A minibinder against a DUF4142 domain-containing protein

This site on a DUF4142 domain-containing protein mixes hydrophobic helical surfaces with histidines, charged residues and glycine-containing loops. A binder must cover the nonpolar parts while leaving polar groups a hydrogen-bonding partner or access to water.

Target sequence: MFEIQSSKLALDKSQSSDVKKFAQHMVDDHSKAGDGLKQAVKQANDKVEVPAKLDNAHQKMLTRLQGLSGKKFDQAYWRMQRNGHDKTIALFQSYGDGGKDGPVRTFAQKTLPTLKQHREMISTMMHSS

Starting design, a three-helix minibinder of 66 residues: MKPFKDMTKEERRELYKDALEYGGAALGEEFALAAFVILAYDDGDSSEEALELMEEIAEEIRREEQ

Predicted structure:
Amino acid sequence: MFEIQSSKLALDKSQSSDVKKFAQHMVDDHSKAGDGLKQAVKQANDKVEVPAKLDNAHQKMLTRLQGLSGKKFDQAYWRMQRNGHDKTIALFQSYGDGGKDGPVRTFAQKTLPTLKQHREMISTMMHSS
Amino acid sequence: MKPFKDMTKEERRELYKDALEYGGAALGEEFALAAFVILAYDDGDSSEEALELMEEIAEEIRREEQ
């Protein structure tokens, strides 16, 4: 099971309709993407889990975000989403273009348009007044 | 973006680290898992070697957050 904890936090804490609209998109889209990823991993026949040390790093970022409110929360959320999408797009673009053929490469290729759509939304929201 | 097969090991390591740290935090644990599976599946000589490298990267990220 997976969760999009930063976006669930934004749905709870943000007063910005733009943040809430985007956060709902993230929850909806990534629910579907998670099922697809689990299937790709099972087809690759590897047993993989996120290392516990990485989970600790993610929790520290979420705790930092949780400690903010108002406009500062929204700005930190947008920067987190921008940076996270930029880094994930870089991986999925590179892997989709030149990675090993298989279900994980296919997943990267199929998911990349959604990630780019989210990135466009982030840019639009960060530039609007 | 440079195709994955044309990247050096050092370039791939940075790509993994960035995606694991920032992608996982922003998008969810499943995207950190995707980065890990890519590393284990494509770049490691075995699943055990890929796990060891991933643990080294995760520890590096943890230390940087302190």

All structures and binding effects here are model predictions, and experiments might show otherwise. Each mutant is made from the parent, the best design so far, and replaces it only by ranking higher. Target residues are labelled as such; all others are the binder's.

The first mutant is K5F/M7I/E29A/R62K. In the opening loop, K5 makes a backbone hydrogen bond with target G98, and M7 touches target S94. E29 lies near the like charge of target D55, and R62 has no steady partner. The mutant ranks lower. Its binding position is uncertain, so no single substitution can be blamed.

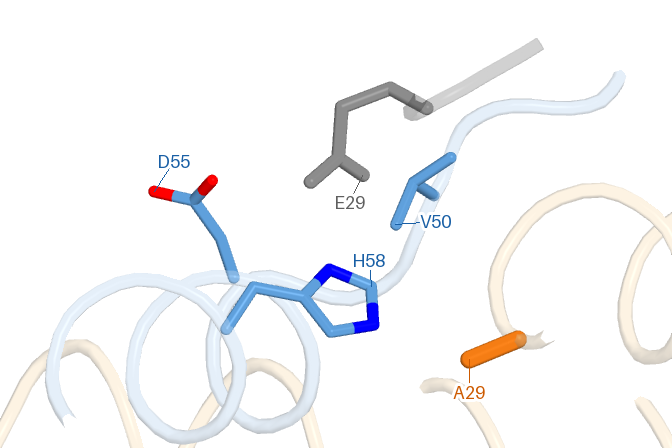
E29A, overlaid on the parent's pose near target V50, D55 and H58, with the old side chain gray, the new one orange and target residues blue. These views use one predicted model apiece and draw its polar contacts as dashes; the description keeps to bonds found in a majority of the models.

M7G removes the loop side chain resting on target S94. This is expected to hurt. No reliable placement emerges, though glycine may leave the loop too flexible.

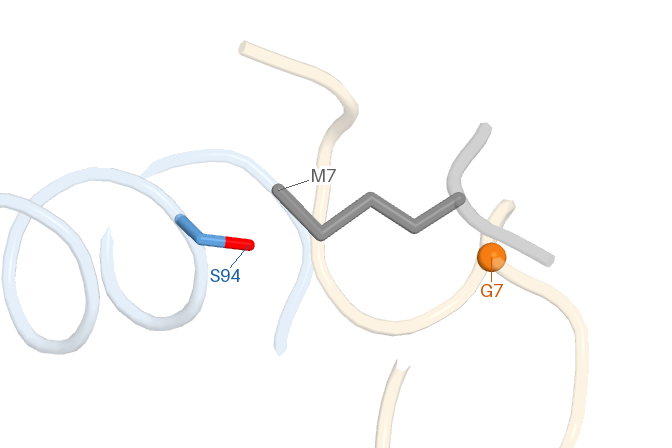
M7G beside target S94.

A35H enlarges a second-helix residue that only grazes target L91. It ranks lower. Histidine packs against that leucine, but M7, L15 and E21 lose contacts, suggesting that the bulk disturbs the fit elsewhere.

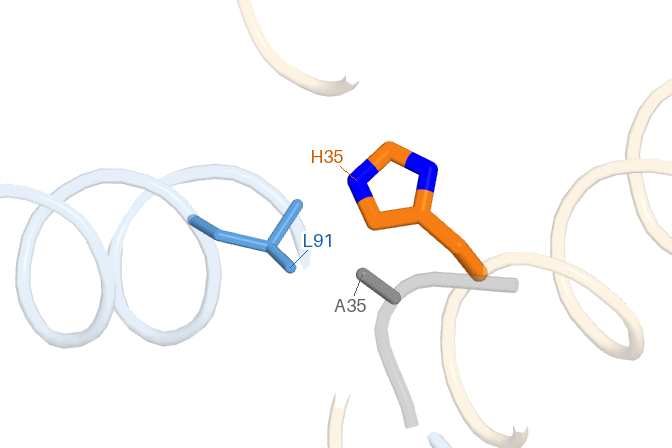
A35H beside target L91.

K5N changes the loop residue whose backbone pairs with target G98. The mutant ranks higher and becomes the parent. Asparagine keeps the same contacts, so these do not explain the gain, although F31, V37 and Y41 find additional hydrophobic partners.

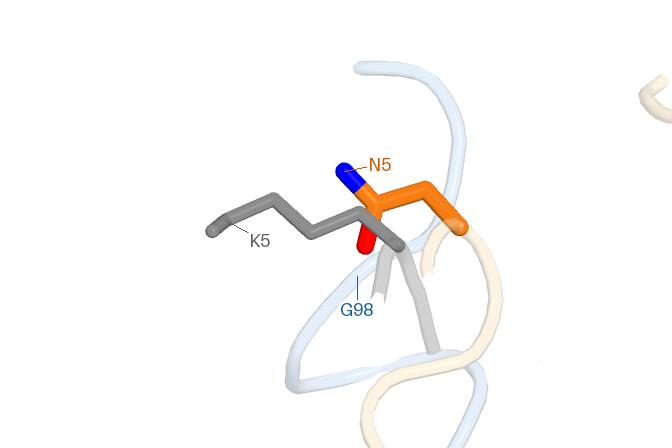
K5N beside target G98.

Next door, F4N replaces a ring lying across target S94, Y95, G98 and G99. The substitution is expected to hurt greatly. The binder can no longer be placed with confidence, perhaps because a small amide cannot anchor the loop as a broad nonpolar ring does.

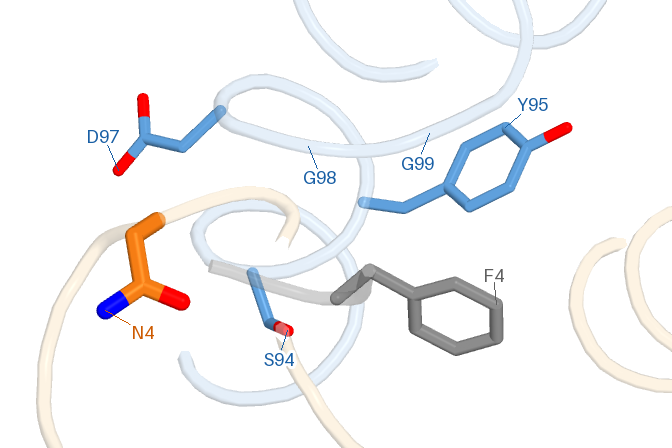
F4N, overlaid on the parent's pose near target S94, Y95, G98 and G99.

G24A/L27F/I38L/E55L spans all three helices. G24 grazes target H58, L27 sits among target M26, G84, H85 and T88, I38 meets target L91 and Y95, and E55 has no steady contact. The combination ranks lower. F27 moves toward target A33 and F92, L38 turns to target V41, and A26 loses a hydrogen bond. Repacking may unseat the end of the first helix.

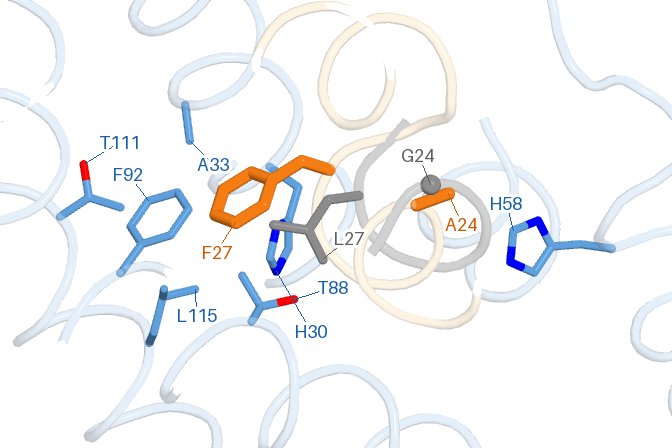
L27F and G24A near target H30, H58, T88 and F92, with the parent overlaid on the new pose.

A26G deletes a first-helix methyl group from a residue that touches target M80, Q81 and G84 and bonds through its backbone to target S6 and Q81. The mutant ranks lower. Glycine exchanges all this for a backbone bond to target E3, so the methyl probably helps seat the helix end.

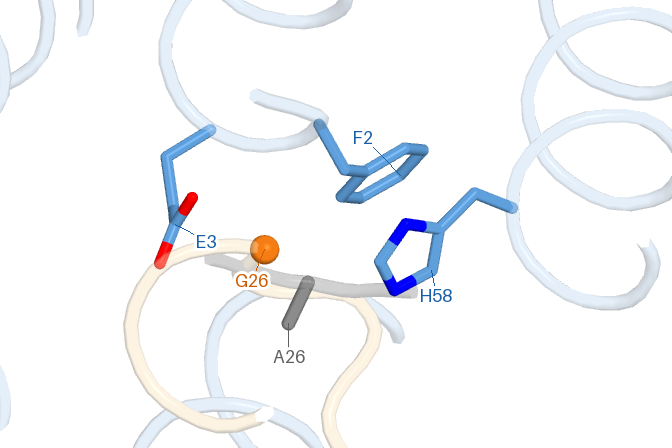
A26G near target F2, E3 and H58, with the parent overlaid on the new pose.

A19L lengthens a first-helix side chain that scarcely reaches target L91. It is expected to help and is carried forward. Leucine lies against target T88 and L91, apparently filling spare space well enough to offset contacts lost by L15, Y16 and E65.

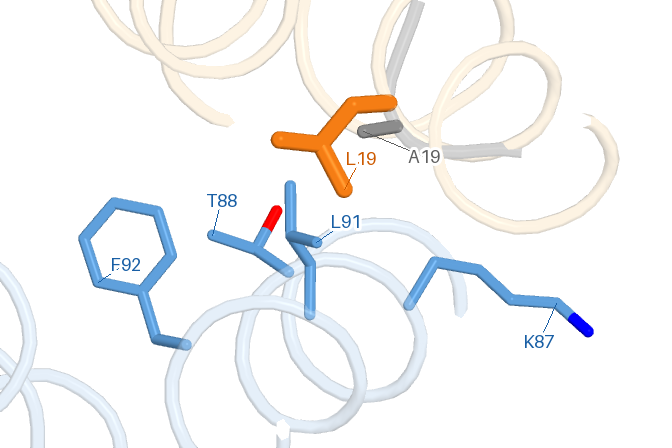
A19L near target K87, T88, L91 and F92.

In P3K/L27F/F36Y/Y41E, the original P3 touches target D97, L27 occupies its site by target H30 and H85, F36 meets target P51 and L54, and Y41 meets target N45 and V48. This mutant ranks far lower. The binder shifts, F27 reaches target L37 and F92, E41 meets target K100, and F4 loses its bonds to target S94. Any of the substitutions could drive the rearrangement.

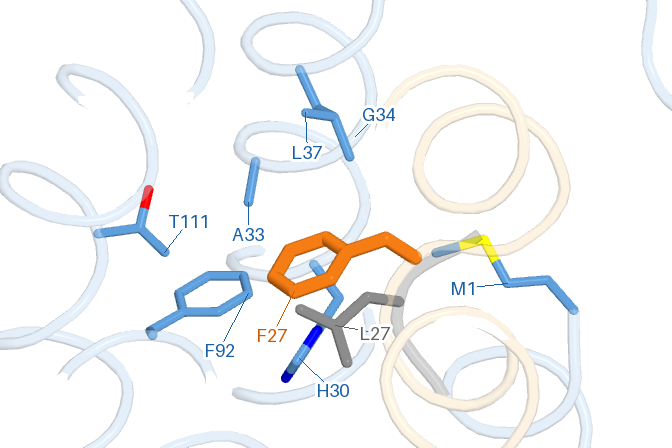
L27F near target M1, A33, L37 and F92, with the parent overlaid on the new pose.

Y41K alone replaces the second-helix ring resting on target N45 and V48. It is expected to hurt badly. Lysine bonds to the backbone of target A44, but the binder shifts and its opening loop loses contacts. A flexible, charged chain seems a poor substitute for aromatic packing.

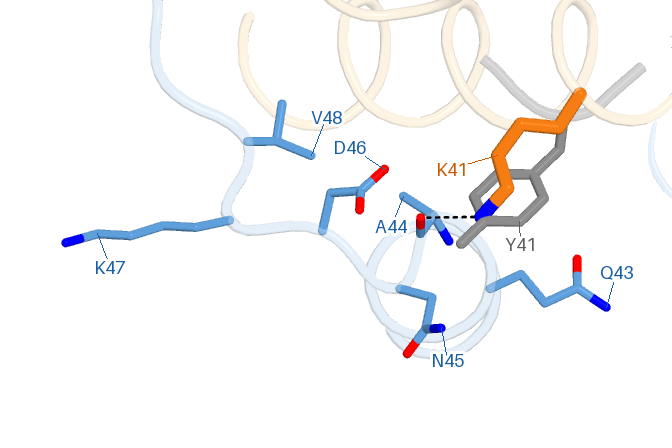
Y41K near target A44, N45 and V48.

A26S/E30I/L51M/R62I alters the alanine beside target M80, along with E30 on target G34, L51 on target P51, and the salt bridge from R62 to target D55. The result ranks much lower. S26 keeps the backbone bonds but not the packing, while I62 touches target K53 and cannot form the bridge. These losses plausibly outweigh the new contact of I30 with target L37.

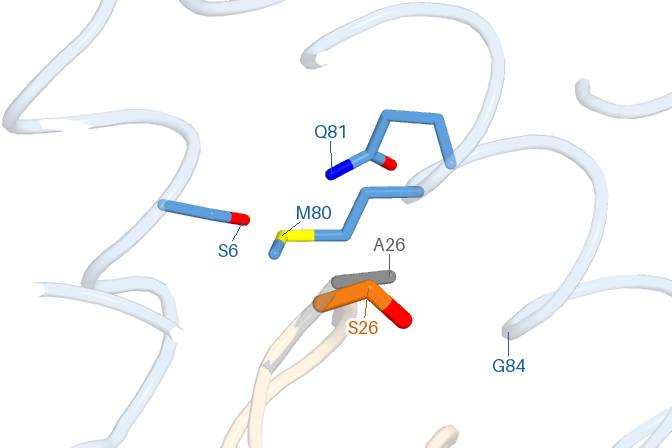
A26S near target S6, M80, Q81 and G84.

L20F changes a first-helix leucine that contacts target L54 and A57 and bonds through its backbone to target H58. The mutant ranks far lower. Phenylalanine keeps the packing partners, but that bond disappears, as does one from D42 to target Y95. The ring may fit only by displacing other parts of the binder.

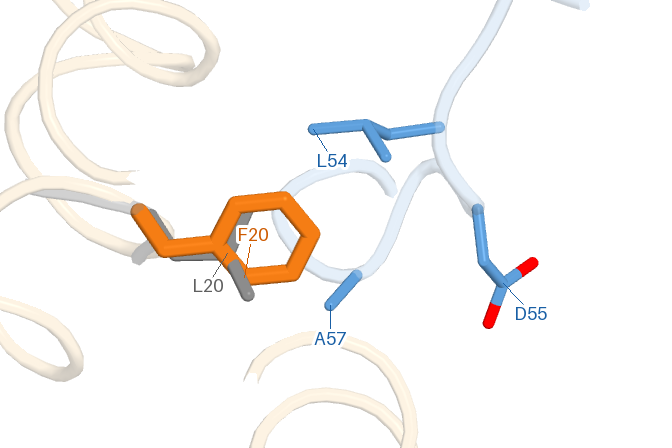
L20F near target L54, D55 and A57.

M7F/D18P/E21F/A25N involves M7, now just brushing target S94; D18, salt-bridged to target K87; E21, on target M61; and A25, against target H58 and M61. Together they are expected to hurt severely. No dependable binding geometry results. Proline could disrupt the first helix as well as remove the salt bridge, but its effect is not isolated.

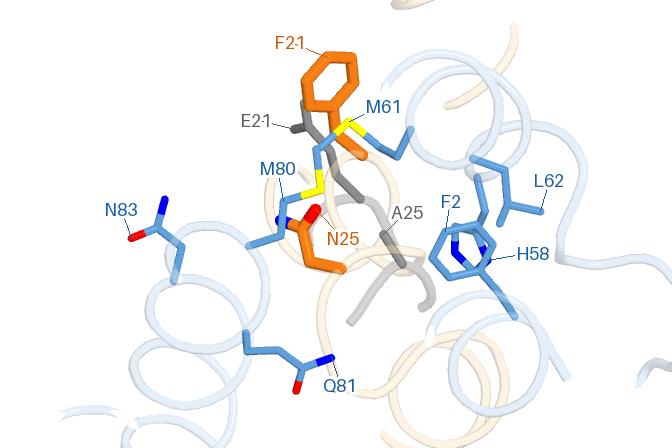
A25N and E21F near target H58, M61 and M80.

In G24A/E29Y/D42E/E65Q, the original G24 skims target H58, and E29 bonds to the backbone of target L54 while lying near the negative target E3. D42 bonds to target Y95, and E65 touches target K60. The mutant ranks higher, and all four substitutions pass to the new parent. A24 rests on target H58 and Y29 on target L54, while E42 and Q65 add bonds to the backbones of target K100 and A57, respectively. L20 loses its contacts. Relief of repulsion and the new interactions may each contribute.

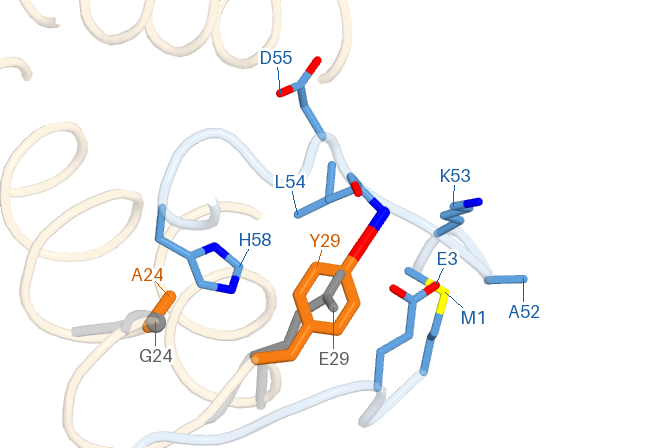
E29Y and G24A near target E3, L54, D55 and H58.

F4T/A35S/L51I/A58S replaces the ring spanning target L91, S94, Y95, G98 and G99. A35 and L51 make only glancing contacts, and A58 touches target D55. This combination ranks far lower. T4 retains only target S94 and Y95, S35 meets target F92, and S58 loses its partner. Reduced coverage at position 4 is a likely contributor.

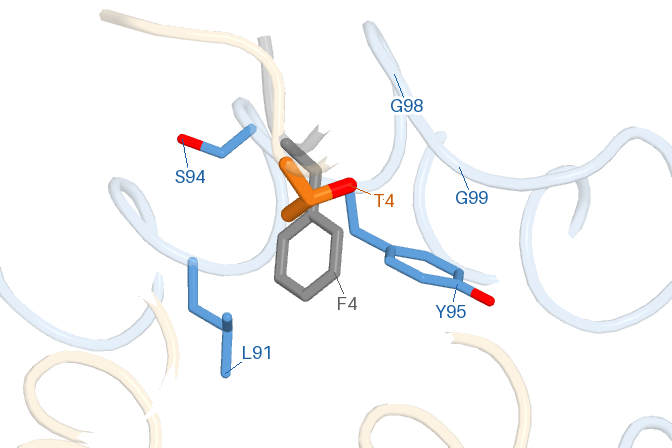
F4T near target L91, S94, Y95, G98 and G99.

L27F now comes alone, at the leucine surrounded by target M26, H30, G84, H85 and T88. It is expected to hurt greatly. The ring reaches target L115 but leaves target H30 and G84, and A26 parts from target M80. The site appears to select for shape as well as hydrophobicity, consistent with both earlier mutants containing L27F.

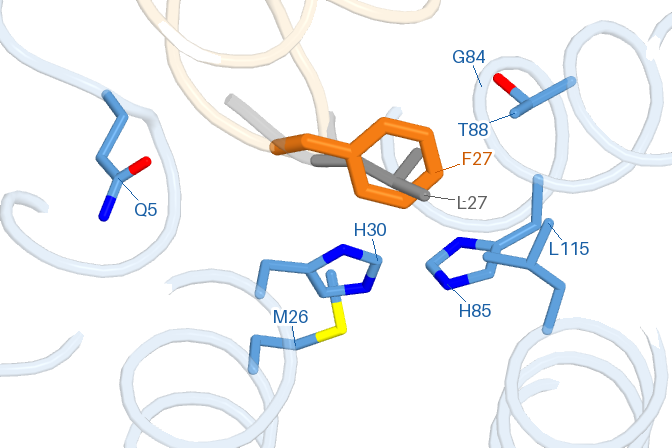
L27F near target M26, H30, H85, T88 and L115.

F4L/E30I/S47Y/L51H changes the loop ring on target Y95 and its neighbors, E30 on target F2 and G34, S47 bonded to the backbone of target E49, and the peripheral L51. The mutant ranks much lower. L4 keeps target L91 and Y95 but misses the glycines, I30 moves to target L37, and H51 bonds to target E49 as Y47 lets go. The missing ring may again matter, though other substitutions accompany it.

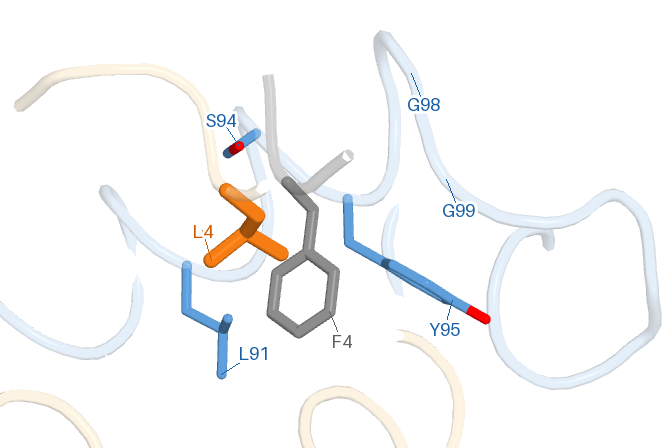
F4L near target L91, S94, Y95, G98 and G99.

A25I enlarges the first-helix alanine tucked against target H58, M61 and M80. It ranks far lower. Isoleucine adds contact with target L62, but neighboring A26 loses its bond to target S6 and its contact with target M80. The branched side chain probably wedges the helix end out of place.

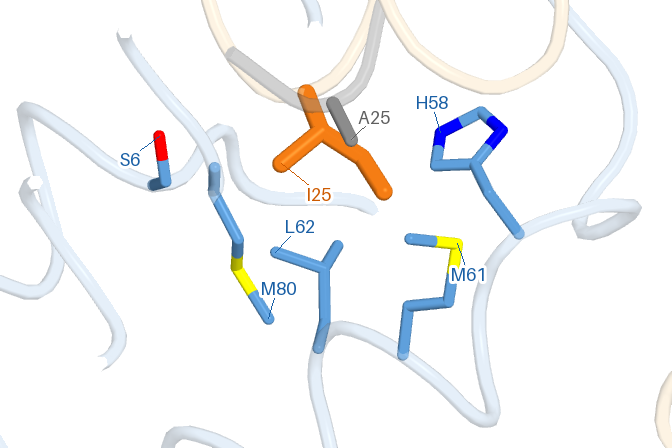
A25I near target S6, H58, M61, L62 and M80.

The best design carries K5N/A19L/G24A/E29Y/D42E/E65Q. It ranks far higher than the start, and its interface is predicted with confidence.

Final sequence: MKPFNDMTKEERRELYKDLLEYGAAALGYEFALAAFVILAYEDGDSSEEALELMEEIAEEIRREQQ

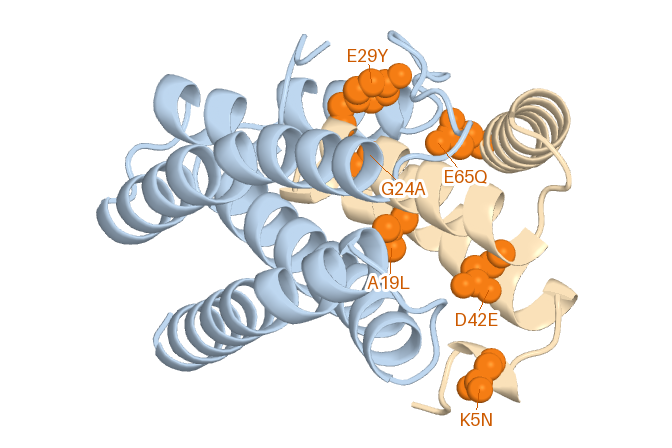
The final complex, with the target pale blue, the binder pale orange and side chains that differ from the start as orange spheres.

For this target, the predictions favor hydrophobic side chains sized to their sites: an aromatic F4 over target Y95 and the nearby glycines, leucine at 19 against target T88 and L91, leucine at 27 between target H30 and H85, and tyrosine at 41 beside target V48. F31, L33 and V37 supply further nonpolar contact but are untested. Alanine suits the close approach at 25 and 26, and the opening loop does best with N5 and M7. A24, Y29, E42 and Q65 are favored as a group. Salt bridges to target K87 and D55 persist, although their separate worth is unknown.

The predictions disfavor phenylalanine at 20 or 27, added bulk at 25 or 35, glycine at 7 or 26, charge at 41 and loss of the ring at 4. A new contact is expected to help only when the rest of the interface gives up little to accommodate it.